# A helical minibinder on the surface of TusA

The starting design is a 70-residue minibinder that rests two helices and their connecting loop against the sulfur carrier protein TusA from Gilliamella.

Target: MKADKELNTTGLRCPEPIMMVRKTMRELAVGQVLLVIADDLATTRDIPSFCRHMDHELLSSQIECPPFYYWIKKMH

Starting binder: GHPMPFDLKDPRQRERFFRYMVRELRKAIRRHGEAARRWLRTFLRLKRKYPDDPLLLEDFYDFYVRMFLQ

In silico complex, binder last:
């Protein structure tokens, strides 16, 4: 899946990965897709929760084993 | 709730927030042990790396409240 921006948070632990996701999403234009790469298990809960809370679309995720991958579309 | 008590766009209030947050994180360490110590290290690193980003500091506070005050 293609992304307009990539954010690598491997080596970082809660709350830092989700904070960087929030920061980066503020910088995107509506319709752009962010690829997040992570290895903190907390992101498997935090990123879906962020997308629901902020009403952004989690297009796809790969979380079977680290590193985890998340494609997030900026919806508004 | 626990609304942000400082206007972080104001440099003086941002300085007061830094001192306030360190004090609160030290209290969290006393109550919750080593789990909270990582949060203090993260806060200090973010302060050094992003000193002019008040929204990032507001995000940190929001997560701190959710983790330790709810």
């Amino acid at each position: 899946m293609k992304a307009d921006k990539e954010l690598n948070t491997t080596g970082l632990r809660c709350p830092e990965p989700i904070m960087m996701v929030r920061k980066t999403m503020r910088e995107l234009a509506v319709g752009q897709v962010l690829l997040v790469i992570a290895d903190d298990l907390a992101t498997t809960r935090d990123i879906p929760s962020f997308c629901r809370h902020m009403d952004h679309e989690l297009l796809s995720s790969q979380i079977e084993c680290p590193p985890f991958y998340y494609w997030i579309k900026k919806m508004h | 709730g626990h609304p942000m008590p400082f206007d972080l766009k104001d440099p003086r209030q941002r300085e007061r927030f830094f001192r306030y947050m360190v004090r609160e994180l030290r209290k969290a360490i006393r109550r919750h042990g080593e789990a909270a110590r990582r949060w203090l290290r993260t806060f200090l690193r973010l302060k050094r790396k992003y000193p002019d980003d008040p929204l990032l500091l507001e995000d940190f506070y929001d997560f701190y409240v959710r983790m330790f005050l709810q």

All structures and outcomes here are computed predictions, and none has been checked by experiment.

On the binder's second helix, R38 and W39 meet the target loop R13–P15, R45 forms a salt bridge with target E16, and L46 touches target M19. In the connecting loop, Y50 covers target M20 and K23, while D53 pairs with that lysine. The third helix sets L56, F60 and F63 around target M19 and presents D59 to target R22 and R26.

## Charge pairs and neighbouring rings

Trial 1 applies W39F/D59E, and predicted binding is greatly reduced relative to the start. Binder position 39 still touches target P15, but E59 loses the aspartate's salt bridges to target R22 and R26 and only grazes M19 and R22. Glutamate keeps the charge but may place it too far out, although the ring edit could also contribute.

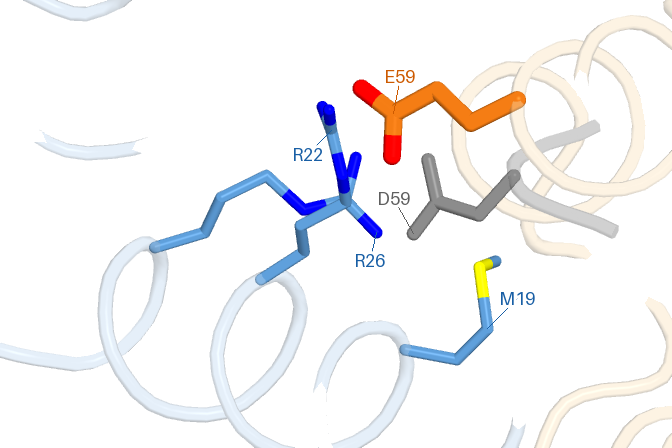
D59E beside target M19, R22 and R26, with the old side chain gray, the new one orange and target residues blue. The close-ups each come from a single predicted structure, whose polar contacts are dashed; the text goes by what most predictions agree on, which may be fewer bonds.

In trial 2, modelled binding strength for R45H/F60N is far lower than for the running best, still the starting design. The variant cannot be placed reliably on the target. Mostly neutral histidine is probably a poor partner for target E16, and polar asparagine a poor substitute for a ring against P15 and M19.

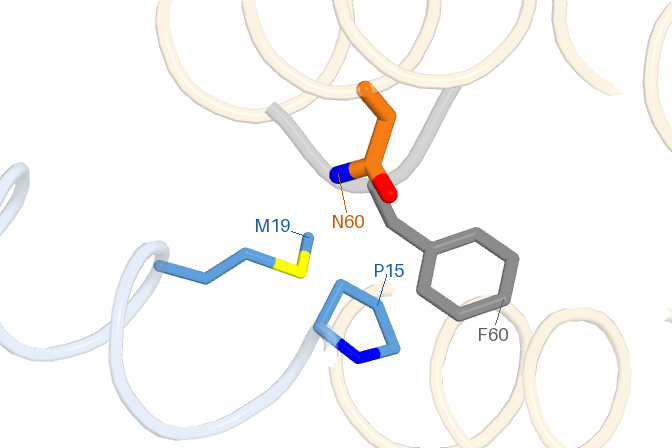
F60N with target P15 and M19.

## The target loop and the edge at R26

The L55A variant of trial 3 is predicted to associate more readily than the running best, and replaces it. Leucine and alanine both touch target R26, so the contacts do not explain the gain.

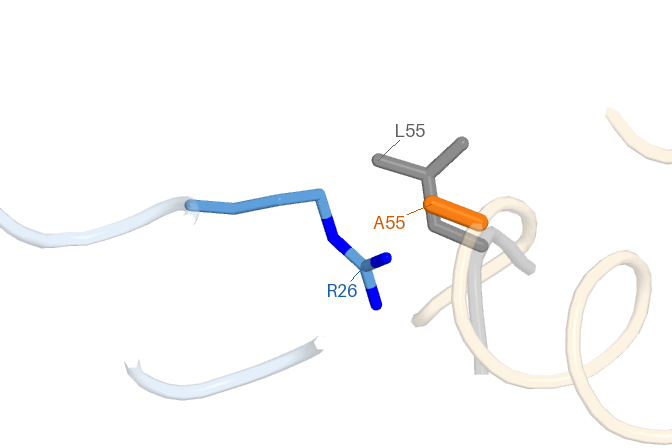
L55A next to target R26.

In trial 4, R38S/W39Y is expected to favor complex formation, and both edits are kept. Binder S38 gives up arginine's contact with target R13 but retains the hydrogen bond to the C14 backbone, while Y39 takes over against P15. Elsewhere, binder R45 adds packing against target E16, and A55 eases away from R26. A small hydrogen-bonding group and a single ring appear sufficient at this loop.

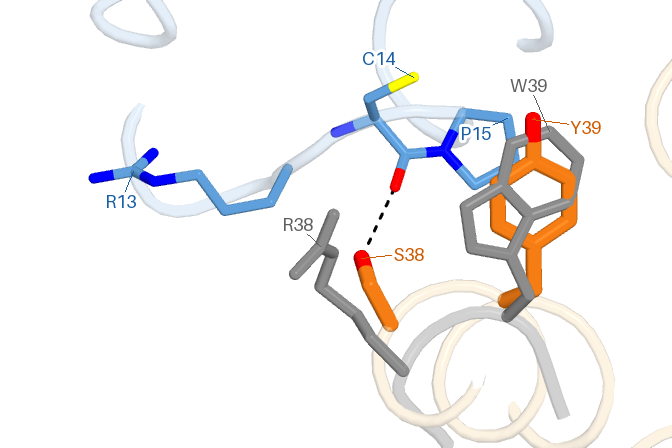
R38S/W39Y along target R13, C14 and P15.

Trial 5 restores leucine with A55L, and computed affinity turns out about the same, so alanine stays. The longer side chain turns a marginal contact with target R26 into a fuller one, to no evident benefit. Alanine's earlier advantage may depend on the surrounding sequence.

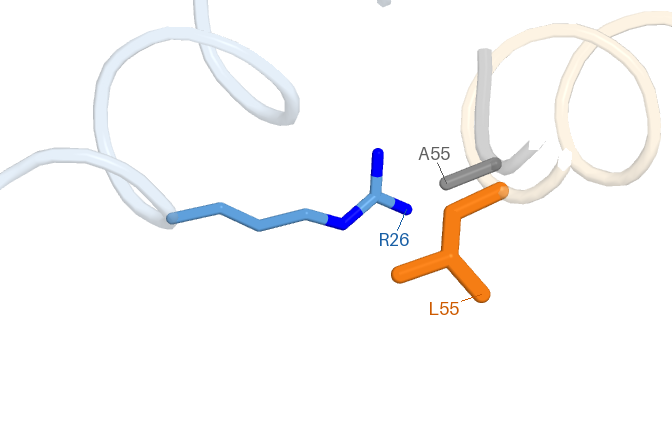
A55L next to target R26.

With S38G/A55G applied in trial 6, predicted binding falls sharply, and neither edit is kept. The hydrogen bond to target C14 disappears, and neither glycine holds a lasting contact. Both sit within binder helices, where glycine's flexibility may add a further cost.

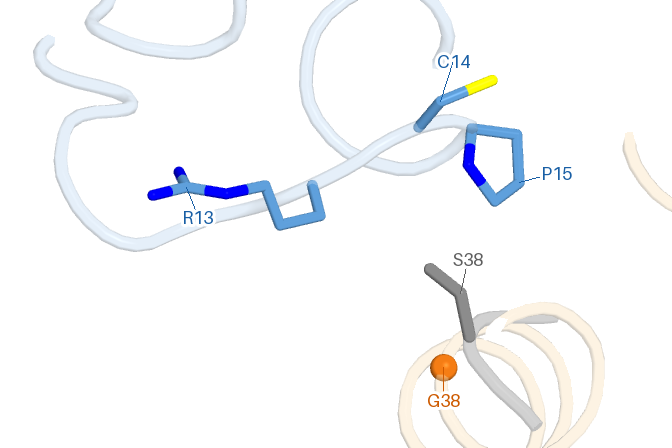
S38G beside target R13, C14 and P15.

## The hydrophobic patch around target M19

In trial 7, modelled binding strength for R45A/F60L/F63A is far below that of the running best, and no dependable bound arrangement emerges. The edits remove the charge paired with target E16, one ring on M19 and another spanning P15, I18, M19 and R22. Their separate costs cannot be distinguished.

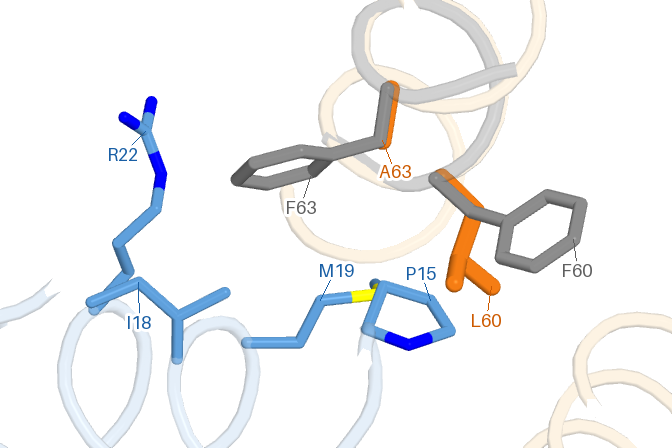
F60L/F63A overlaid on the earlier design's pose, with target P15, I18, M19 and R22.

The L46F/F63Y variant of trial 8 is predicted to associate more readily and becomes the running best. Where binder L46 reaches only target M19, F46 spans E16, M19 and M20. Binder Y63 keeps target I18, M19 and R22 but leaves P15, and L56 loses M20. Broader coverage of the nonpolar methionines by F46 is a plausible benefit, though neither edit is tested alone.

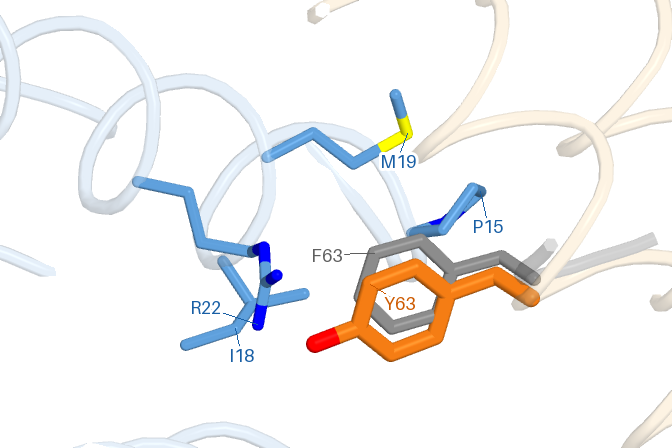
F63Y among target P15, I18, M19 and R22.

In trial 9, Y50F/A55L is expected to disfavor complex formation strongly, and is set aside. Binder F50 keeps target K23 but loses M20, while position 55 still touches R26. Binder L56 also leaves target M19 and K23, and R45 packs less against E16. New contacts, including a salt bridge from binder D62 to target R22, apparently do not offset this looser fit.

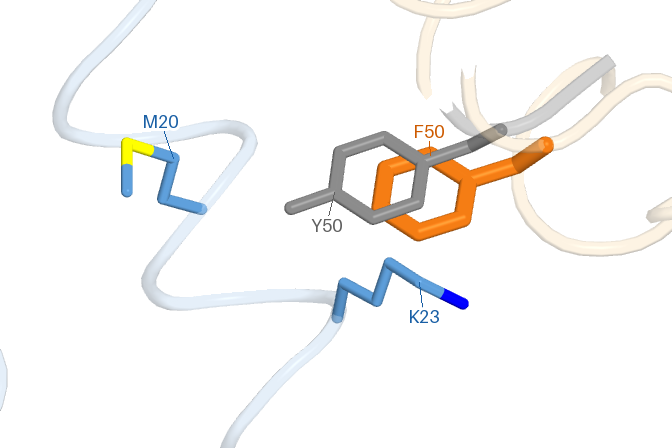
Y50F beside target M20 and K23.

Following Y50F/D62N/Y63F in trial 10, computed affinity turns out higher, and all three edits are carried forward. This time binder F50 holds both target M20 and K23. F63 keeps the tyrosine's partners, and position 62 has no stable contact before or after. Binder L56 loses target M19, and D53 nears the similarly charged target E27, so the contacts leave the gain unexplained. Y50F evidently fares differently depending on its companions.

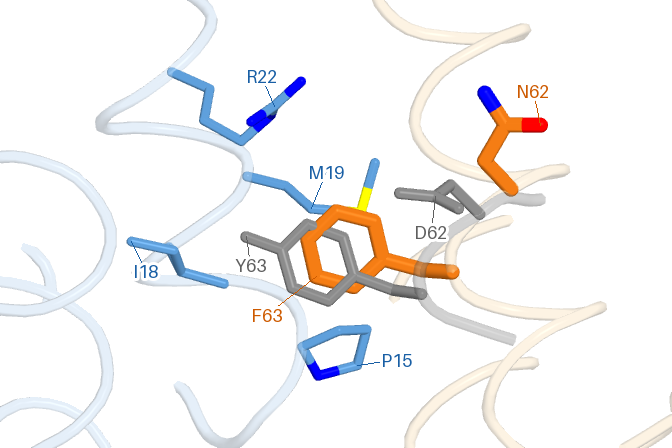
D62N/Y63F with target P15, I18, M19 and R22.

With L56Y/F60L applied in trial 11, predicted binding is greatly reduced, and the variant, whose placement is uncertain, is dropped. Tyrosine may be too bulky where binder L56 meets target K23, or leucine may cover target M19 less well than F60 does.

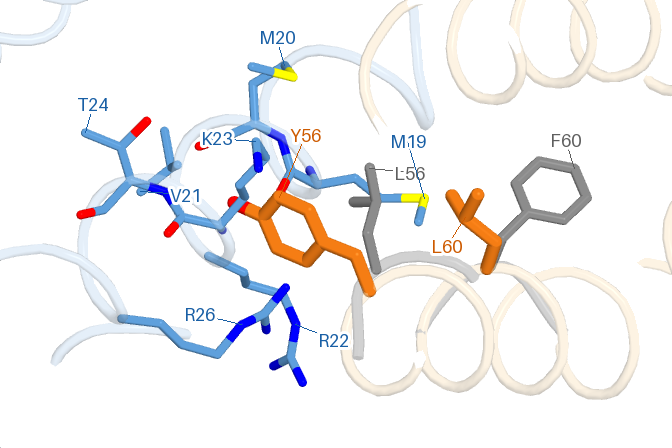
L56Y/F60L overlaid on the earlier design's pose, with target M19, M20, V21, R22, K23, T24 and R26.

## Side chains facing target P15 and M20

In trial 12, modelled binding strength for E24Q/Y39F/A55Q is far lower than for the running best, which stands. Binder position 24 makes no regular target contact in either form, F39 still touches target P15, and Q55 still touches R26. However, binder D53 replaces D59 as the salt-bridge partner of R26, and F50 leaves target M20. This rearrangement or the missing hydroxyl could be responsible.

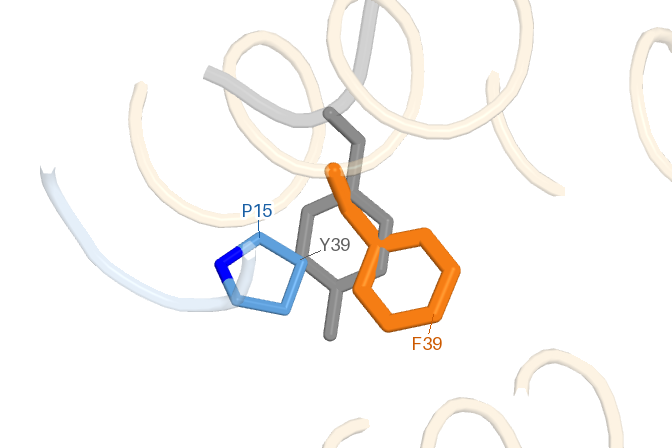
Y39F against target P15.

The F50Y/A55L/F63A variant of trial 13 is predicted to associate much less readily and is discarded. With no reliable structure for the complex, the cause is uncertain. The most drastic change is removal of the binder ring that covers target I18, M19 and R22, a span that alanine's methyl group is unlikely to fill.

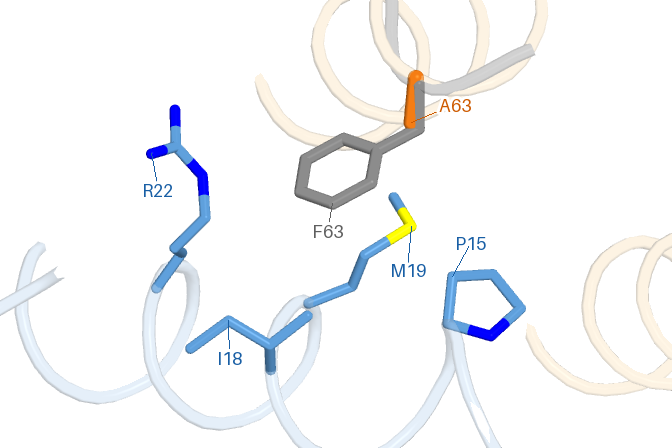
F63A overlaid on the earlier design's pose, with target P15, I18, M19 and R22.

In trial 14, S38R/F50Y is expected to disfavor complex formation, so neither reversion is kept. Binder R38 regains target R13 and keeps the C14 hydrogen bond, while binder F63 and M67 add contacts to the same loop. Yet binder Y50 loses target M20, L56 loses K23, and R45 packs less against E16. Extra contact at the loop seems not to repay losses along the target helix.

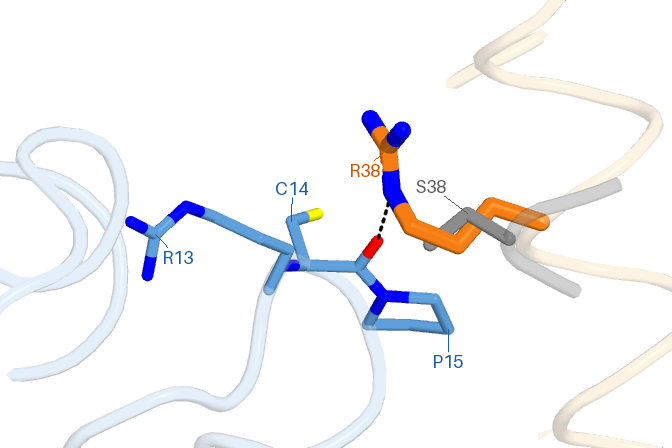
S38R along target R13, C14 and P15.

## Charged and nonpolar sites along the target helix

Following D59T alone in trial 15, computed affinity turns out far lower, and aspartate stays. The binder no longer has a well-defined position on the target. Neutral threonine cannot form the salt bridges to target R22 and R26, which suggests that they anchor the interface, consistent with their loss in trial 1.

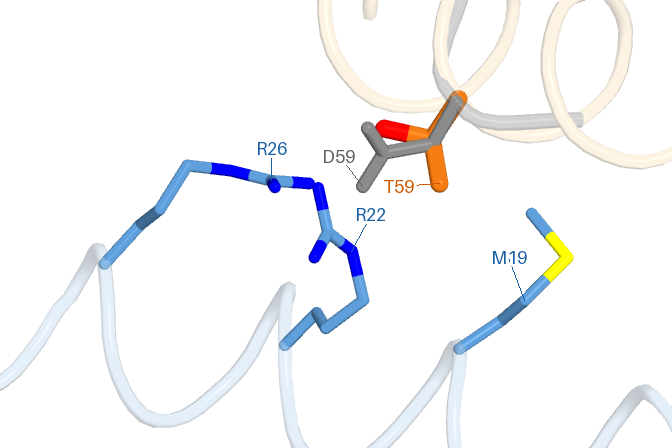
D59T overlaid on the earlier design's pose, with target M19, R22 and R26.

With F63V applied in trial 16, predicted binding is greatly reduced, so the ring is retained. Valine still touches target M19 and R22 but misses I18. Binder F50 also loses target M20, and R45 packs less against E16, although M67 gains C14. This single edit suggests that position 63 needs reach as well as hydrophobicity.

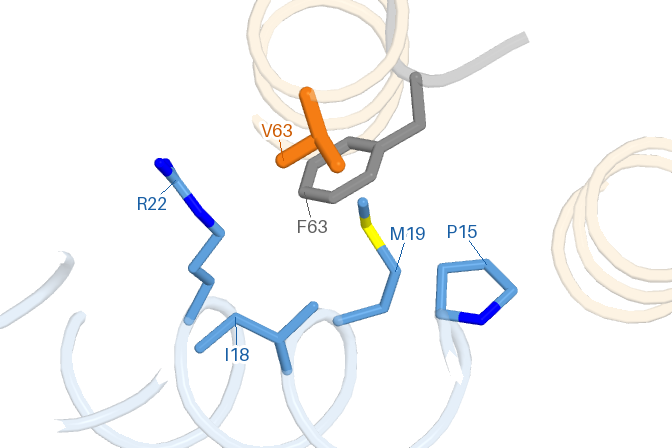
F63V among target P15, I18, M19 and R22.

In trial 17, modelled binding strength for S38D/R45V/F46K is far lower than for the running best, and no trustworthy placement results. The edits, none retained, replace the hydroxyl facing target C14 with a carboxylate, remove the charge paired with E16, and put a charge where a ring covers M19 and M20. Each could plausibly hurt.

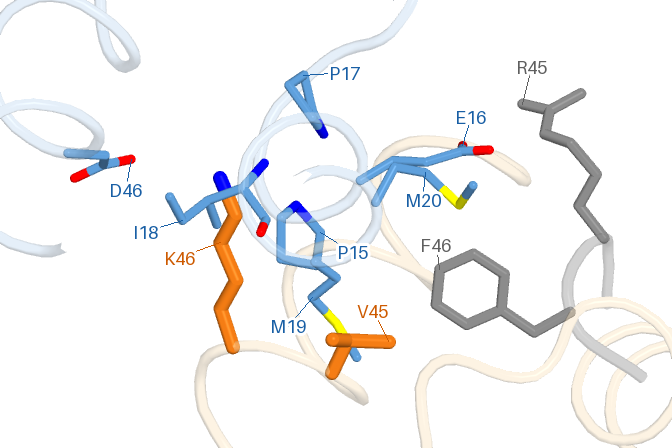
R45V/F46K overlaid on the earlier design's pose, with target P15, E16, P17, I18, M19, M20 and D46.

## The interface as a whole

The overall best design comes from trial 10 and carries R38S/W39Y/L46F/Y50F/L55A/D62N. It is predicted to bind far better than the start, with a confidently modelled interface.

Final binder: GHPMPFDLKDPRQRERFFRYMVRELRKAIRRHGEAARSYLRTFLRFKRKFPDDPALLEDFYNFYVRMFLQ

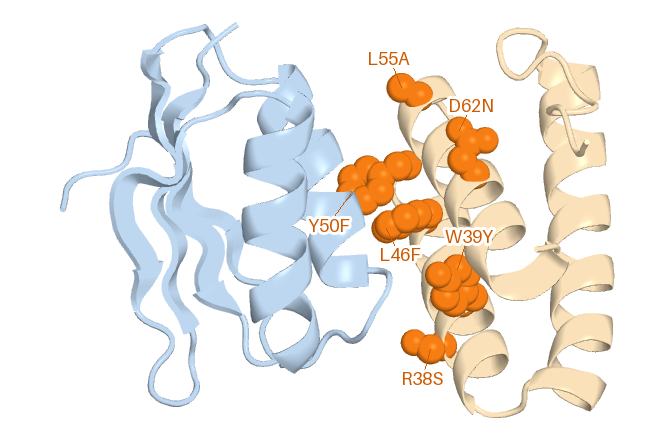
The final complex, with the target pale blue, the binder pale orange and side chains that differ from the start as orange spheres.

The predictions favor an aromatic cover over target I18, M19 and M20, supplied by binder F46, F50, F60 and F63, with the most direct evidence for a ring at 63. Complementary charges flank it: binder D59 for target R22 and R26, and, less directly tested, R45 for target E16. At the target loop, they favor a small hydrogen-bonding residue at binder position 38 together with tyrosine at 39. Alanine suffices at 55.

They argue most clearly against shrinking the ring at 63 or replacing the aspartate at 59. Combined edits also caution against glycine in the contacting helices, phenylalanine at 39, loss of R45 or F60, and polar or charged side chains over the target's methionines.